The binder covered a surface of an Acinetobacter bacteriophage protein where a short helical stretch, bearing tryptophan, phenylalanine and histidine side chains, lies beside strands and loops with a mix of polar and nonpolar residues. The binder itself was a 92-residue miniprotein. All structures and binding effects described here are model predictions, and experiments might show otherwise.

Target sequence: MSKLVQILLTKQLTVNLGRDDQGEVKTVVLEAGIQEVEQEIAEHWFVKAHSQEITTSDASSHALQVELDTANAAIKSLTAQSTAADAKIAELEKAGKAKDKEIADLKVQLTKAQQSTAPDAKVK

Starting binder sequence: SNAGAGGYYLEKDGELAYIFSRDVSEEEAREARRAFRRIKRLYRRLSPATRRLALADLRIESRVAREQGASLDDFLFSLQNTLKQYAAEERQ

The predicted pose of the binder on its target:
Amino acid sequence: MSKLVQILLTKQLTVNLGRDDQGEVKTVVLEAGIQEVEQEIAEHWFVKAHSQEITTSDASSHALQVELDTANAAIKSLTAQSTAADAKIAELEKAGKAKDKEIADLKVQLTKAQQSTAPDAKVK
Amino acid sequence: SNAGAGGYYLEKDGELAYIFSRDVSEEEAREARRAFRRIKRLYRRLSPATRRLALADLRIESRVAREQGASLDDFLFSLQNTLKQYAAEERQ
Repeated sequence: MSKLVQILLTKQLTVNLGRDDQGEVKTVVLEAGIQEVEQEIAEHWFVKAHSQEITTSDASSHALQVELDTANAAIKSLTAQSTAADAKIAELEKAGKAKDKEIADLKVQLTKAQQSTAPDAKVK
Repeated sequence: SNAGAGGYYLEKDGELAYIFSRDVSEEEAREARRAFRRIKRLYRRLSPATRRLALADLRIESRVAREQGASLDDFLFSLQNTLKQYAAEERQ
């Protein structure tokens, strides 16, 4: 496994990694900005052509942006989980009320059946 | 300098041409001519302002490809993607 190297790209690149045994071109897409890539990719001529020097300020800003993106992704995930949990609770509460009503209705039906087992002389 | 992998480019008024080094084999040149026709079309469609940006990238890519010994196939593939990107950005 190759060591990761930090680079600063001026734009998005589609990097040609050569051809496979079937002649198909293998590629990787790299985004603009600071990122960590395998050393082989950092040394590619096309990557070098579009790489710039990383300042201490650039590295610090990148680290903070990564932390921010991670925190935002976590917030989004937890919010989605919370929303889903609320929906499930509402579903279960509704199902519970429906079952309570069904039980009540069955009790009424049972009571009527017990009362109506006696013969009725004028049934229509 | 306008020298790249396996040759050099010429540009005038939205027209690009690529002049191959005599060291490029006929088989290689044939494939390269096909690739470069696509590059010419992409470049021609760009606005004059976007062409200036594309030429700046072409100059840098040509220099680095030559210095690093990039293959002609790799160079033209990469150049085509650079121009596709400019074309896509211009539509936005």

In the starting complex, the binder's second helix lay along target residues W45, F46, A49 and H50, while its third ran past W45 and across the strands carrying T14, N16, V25 and T27. Each new design was made from the best design so far and compared with it.

The binder bearing D57R was predicted to underperform the starting design by a wide margin. In the second helix, D57 had formed a salt bridge with target K11 and rested against H50. With arginine there, no reliable binding arrangement emerged, plausibly because an attraction to the lysine had become a repulsion.

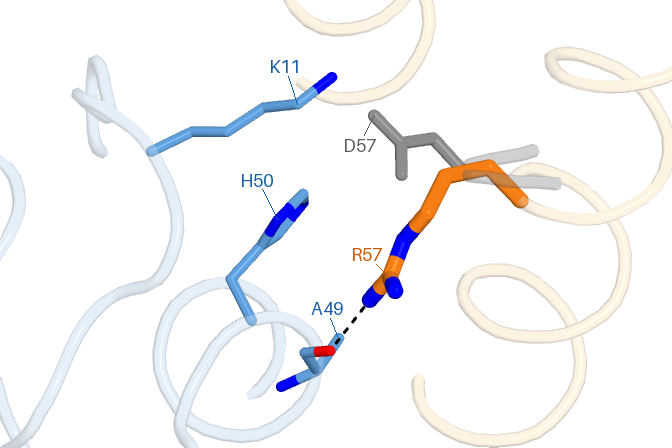
D57R near target K11, A49 and H50, with the old side chain gray, the new one orange and target residues blue, as in the other close-ups. The close-ups each come from a single predicted structure, whose polar contacts are dashed; the discussion ignores those that don't recur across predictions.

For this binder, A70W was expected to hinder binding severely. A70 sat in the loop between the second and third helices, against target W45, and the variant could not be placed on the target with confidence. Several binder side chains already surrounded W45, so there was probably no room for a second indole ring.

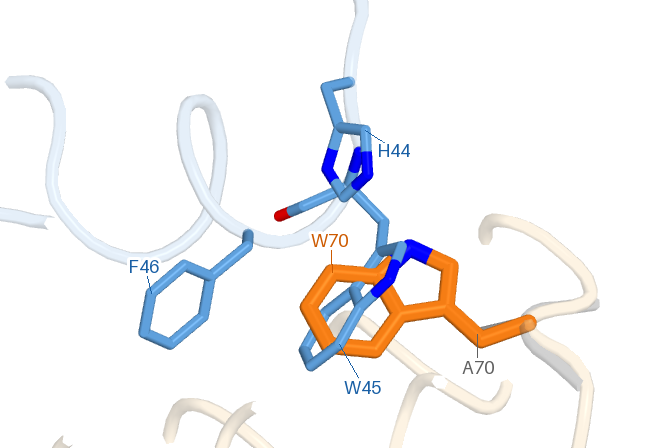
A70W, overlaid on the earlier design's pose, with target H44, W45 and F46.

The E61Y variant probably bound much more weakly, according to the model. E61, in the second helix, had lain against target F46 and H50 and hydrogen-bonded to the histidine. Tyrosine gave no dependable complex, which could reflect its bulky ring, the lost charge or both.

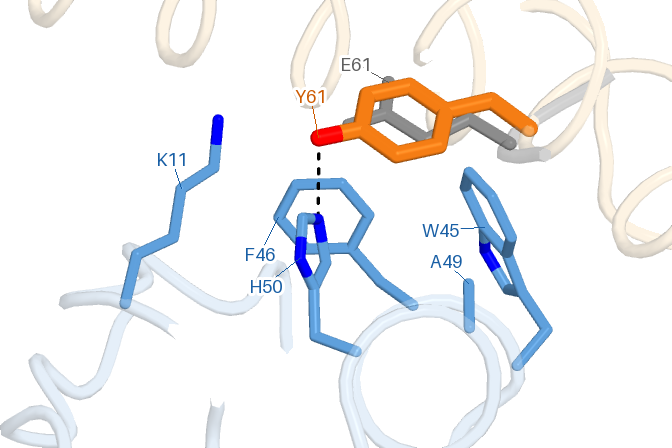
E61Y among target K11, W45, F46, A49 and H50.

Applied to the same starting binder, E61D was predicted to be neutral. Aspartate kept the hydrogen bond to target H50 and the contact with F46, and leaned on W45 instead of H50. Elsewhere, binder Q68 gained a hydrogen bond to target K48, while binder D57 slipped off H50. A shorter acid seemed to serve equally well, but it was not kept.

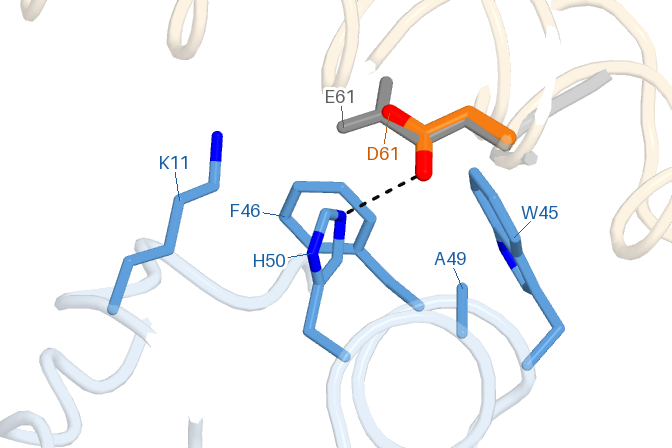
E61D beside target K11, W45, F46, A49 and H50.

With D57E, the binder ranked above the starting design in predicted binding and became the best design so far. Glutamate preserved both the salt bridge to target K11 and the contact with H50. Binder Q68 and Q85 gained hydrogen bonds to target K48 and K11, respectively, and binder F77 reached target T14. In exchange, binder I60 loosened from target A49 and binder D74 lost its hydrogen bond to target N16. The extra methylene may have let the helices settle differently without giving up the charge pair.

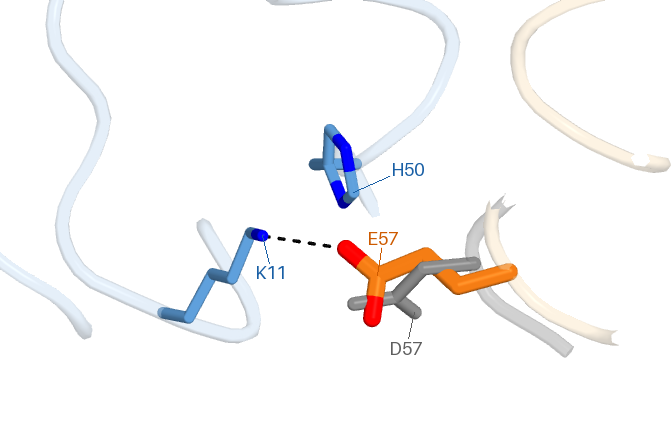
D57E with target K11 and H50.

S78T, added to the D57E binder, greatly weakened predicted binding. Like serine, threonine at this third-helix position lay against target W45 and F46. Binder F77 lost target T14, although binder E57 and D74 gained hydrogen bonds to target H50 and N16. These shifts hardly account for so large a drop. Threonine's branch close to the backbone may have fitted poorly against the aromatic rings or strained the helix.

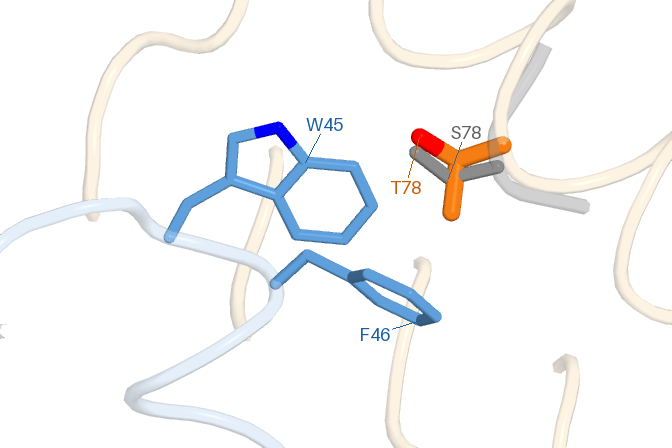
S78T against target W45 and F46.

The binder bearing E61Q+S78T was predicted to fall far short of the best design so far. Both original side chains had touched target F46, and no credible complex was found once they were replaced. Since S78T had been very damaging alone, this design said little about glutamine at 61.

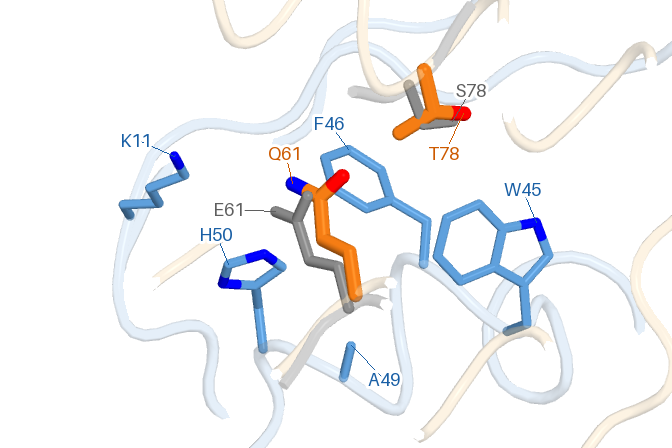
E61Q+S78T with target K11, W45, F46, A49 and H50.

For this binder, Q68E was computed to be binding-neutral and was not retained. Q68, in the second helix, had rested on target W45 and hydrogen-bonded to K48. Glutamate stayed on W45, lay along K48 and turned the hydrogen bond into a salt bridge. Charge pairs near solvent often add little, because water competes for both partners.

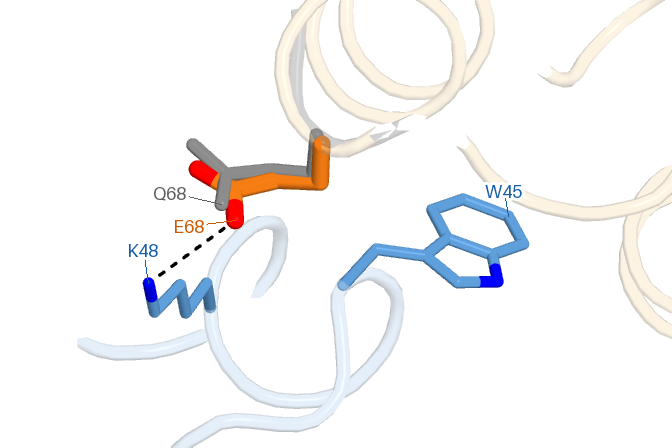
Q68E next to target W45 and K48.

The Q68D variant probably bound about as well as the best design so far, by the same modelling. Aspartate also touched target W45 and replaced the hydrogen bond to K48 with a salt bridge. The position seemed to accept an amide or an acid of either length, and glutamine stayed.

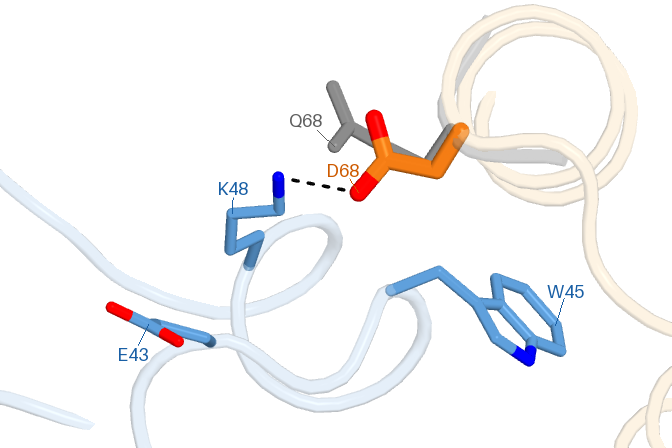
Q68D with target E43, W45 and K48.

Applied to this binder, I60M was predicted to be beneficial, and D57E+I60M became the best design so far. Isoleucine, in the second helix, had only grazed target A49, whereas methionine settled against it. The longer, unbranched side chain probably bridged the gap to the alanine's methyl group, restoring nonpolar contact that had faded with D57E.

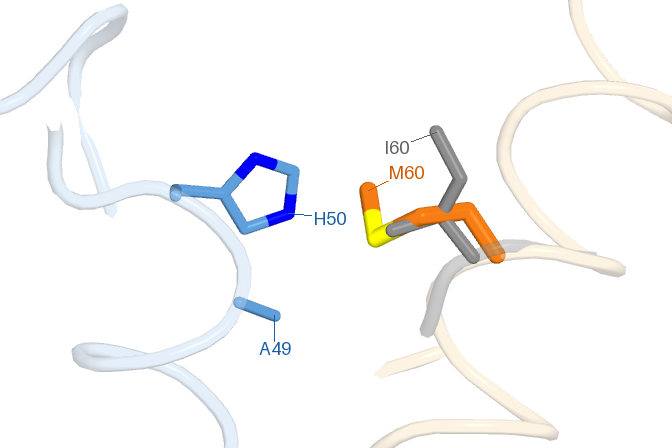
I60M beside target A49 and H50.

With F77A+N81P, the binder was expected to rank far below the best design so far. F77 had spread across target T14, N16, V25 and T27, while N81, a turn further along the third helix, only brushed T14. The variant had no convincing position on the target. Alanine removed a broad packing surface and proline can break a helix, so either could have been responsible.

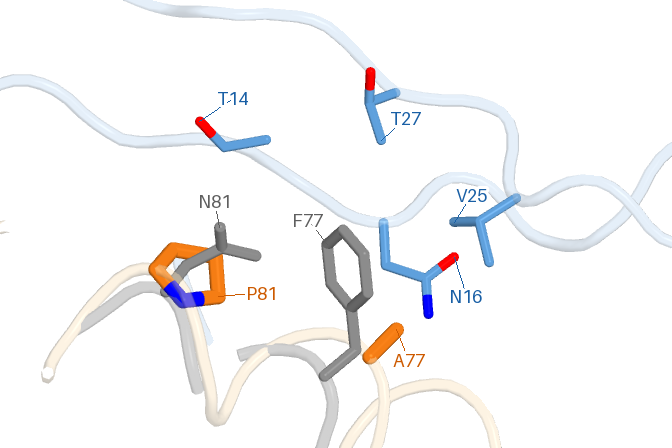
F77A+N81P, overlaid on the earlier design's pose, with target T14, N16, V25 and T27.

Q85L weakened binding in the model. In the third helix, Q85 had lain against target K11 and hydrogen-bonded to both that residue and the backbone of Q12. Leucine kept the packing but could form neither bond, and closer contact between binder N81 and target T14 did not compensate. This end of the interface appeared to need a polar group.

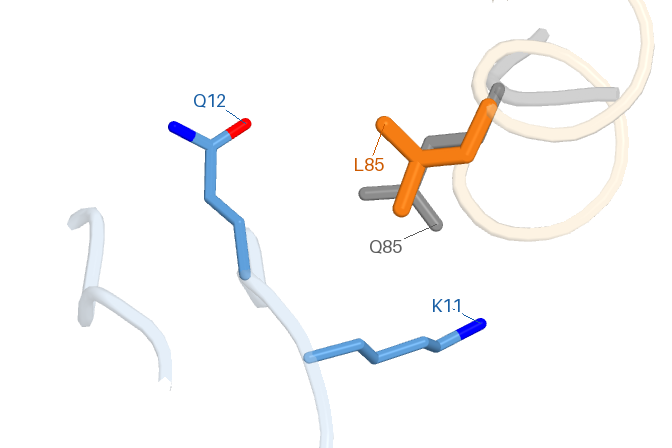
Q85L near target K11 and Q12.

The binder bearing F77W+S78M was predicted to underperform the best design so far. Tryptophan still covered target N16, V25 and T27 but lost T14. Methionine kept serine's contacts with target W45 and F46 and extended to N16, to which binder D74 regained a hydrogen bond. Enlarging these neighbors together may have crowded the interface, though their separate effects were unknown.

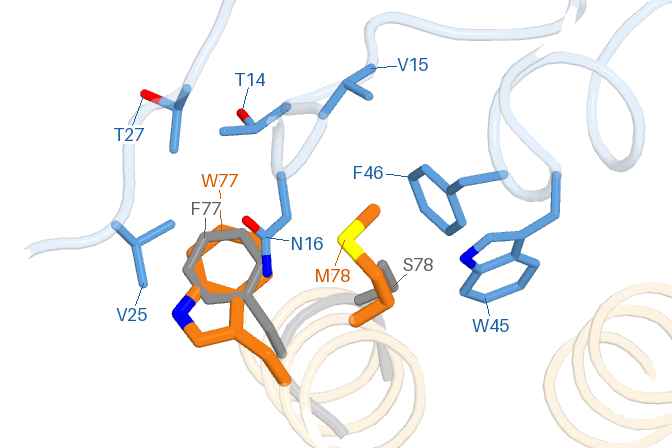
F77W+S78M with target T14, V15, N16, V25, T27, W45 and F46.

For this binder, E57F was expected to hinder binding greatly. Glutamate had paired with target K11 and touched H50, and phenylalanine yielded no trustworthy complex. A ring might have packed against the histidine, but it offered the lysine no negative charge.

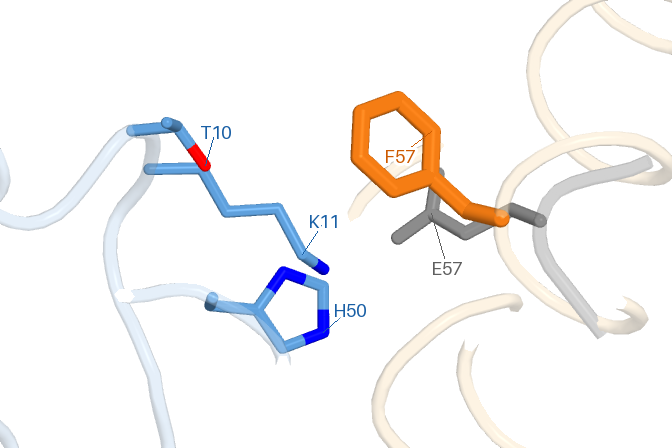
E57F beside target T10, K11 and H50.

The E61Q variant, with no other new mutation, probably bound less well, the model indicated. Glutamine kept the hydrogen bond to target H50 and the contacts with W45 and F46, but no longer packed against H50. Aspartate had given up that same packing without penalty in an earlier design, so the missing charge was the likelier cause.

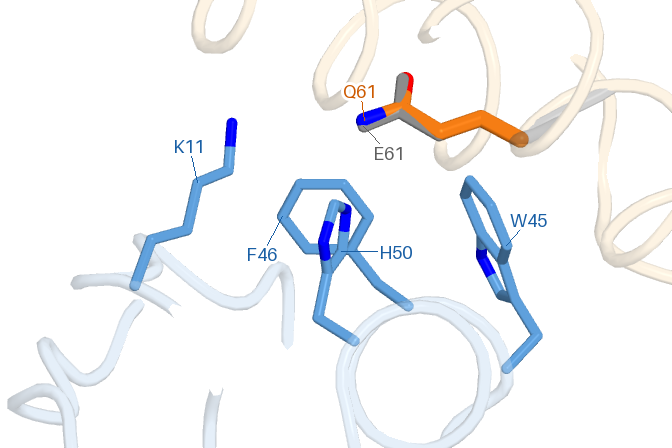
E61Q among target K11, W45, F46 and H50.

Applied to this binder, T82V was predicted to be highly detrimental. T82, in the third helix, had made only glancing contact with target K11 and F46, yet the valine variant could not be reliably positioned. Valine has nearly the same shape, which suggests a role for the hydroxyl group, but the contacts did not reveal one.

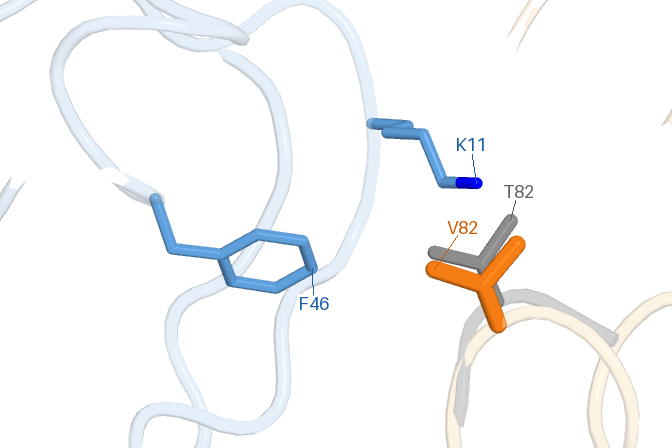
T82V near target K11 and F46.

With E57G, the binder fell far below the best design so far in predicted binding, and no well-defined complex emerged. Glycine removed the side chain that had met target K11 and H50, and it also tends to destabilize helices. Arginine, phenylalanine and glycine differ widely but all lack a carboxylate, making the salt bridge the simplest common explanation.

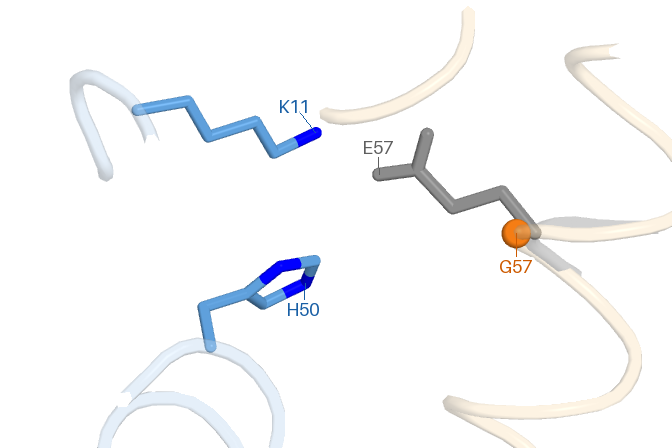
E57G with target K11 and H50.

Q68E+N81Q strengthened predicted binding, and both mutations entered the best design so far. E68 again lay against target W45 and K48, with a salt bridge in place of the hydrogen bond to the lysine. Q81 packed against target T14, which the shorter asparagine had scarcely reached. The earlier neutral result for Q68E points toward N81Q, but that result preceded I60M and N81Q was never tried alone, so the gain belonged to the pair.

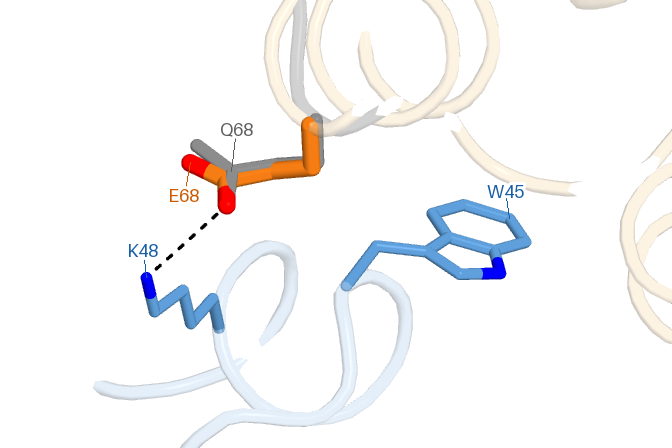
The Q68E mutation with target W45 and K48.

The binder bearing D73V was predicted to underperform the best design so far. D73, early in the third helix, had formed a salt bridge with target R19, whereas valine made no lasting contact with the target. The binder's E31 paired with R19 instead, but apparently did not make up for the loss, so D73 stayed.

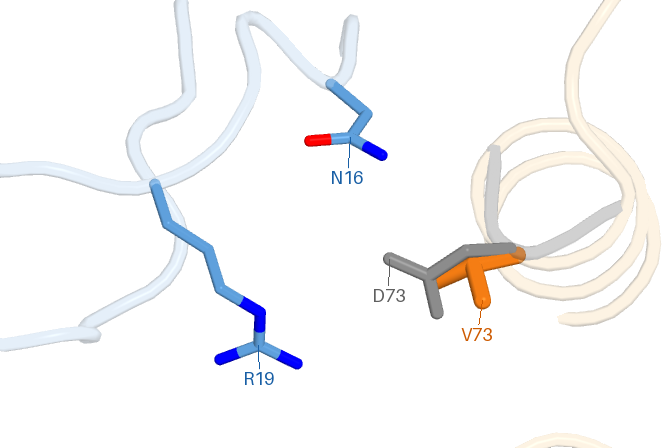
D73V near target N16 and R19.

The best design overall carried D57E+I60M+Q68E+N81Q. It had a confidently modelled interface and was predicted to bind far better than the starting design.

Final binder sequence: SNAGAGGYYLEKDGELAYIFSRDVSEEEAREARRAFRRIKRLYRRLSPATRRLALAELRMESRVAREEGASLDDFLFSLQQTLKQYAAEERQ

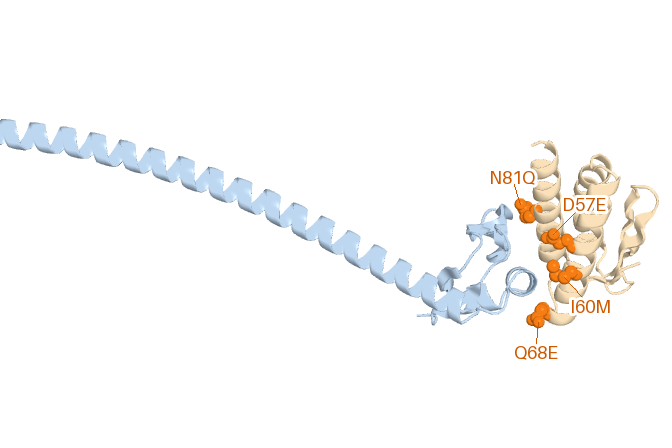
The final complex, with the target pale blue, the binder pale orange and side chains that differ from the start shown as orange spheres.

The predictions favored a binder that enclosed target W45 closely, using E61, V64, A65, E68, A70, D74, F75 and S78, with D74 hydrogen-bonding to target H44 and W45. In this core they preferred small side chains at binder positions 70 and 78, disfavoring tryptophan at the first and even threonine at the second. Beside it, they favored F77 across the target's strands and the reach of M60 toward target A49.

Around the core, the model favored acids at binder position 57 for target K11, preferably glutamate, at 61 for target H50, and at 73 for target R19. Position 68, facing target K48, was more permissive, with glutamate favored in combination with Q81 against target T14. Binder Q85 and T82 were best left polar. The changes to avoid, on these predictions, were removing or reversing the charge at 57, 61 or 73, adding bulk against the target's aromatic rings, and trading polar groups for nonpolar ones near target K11.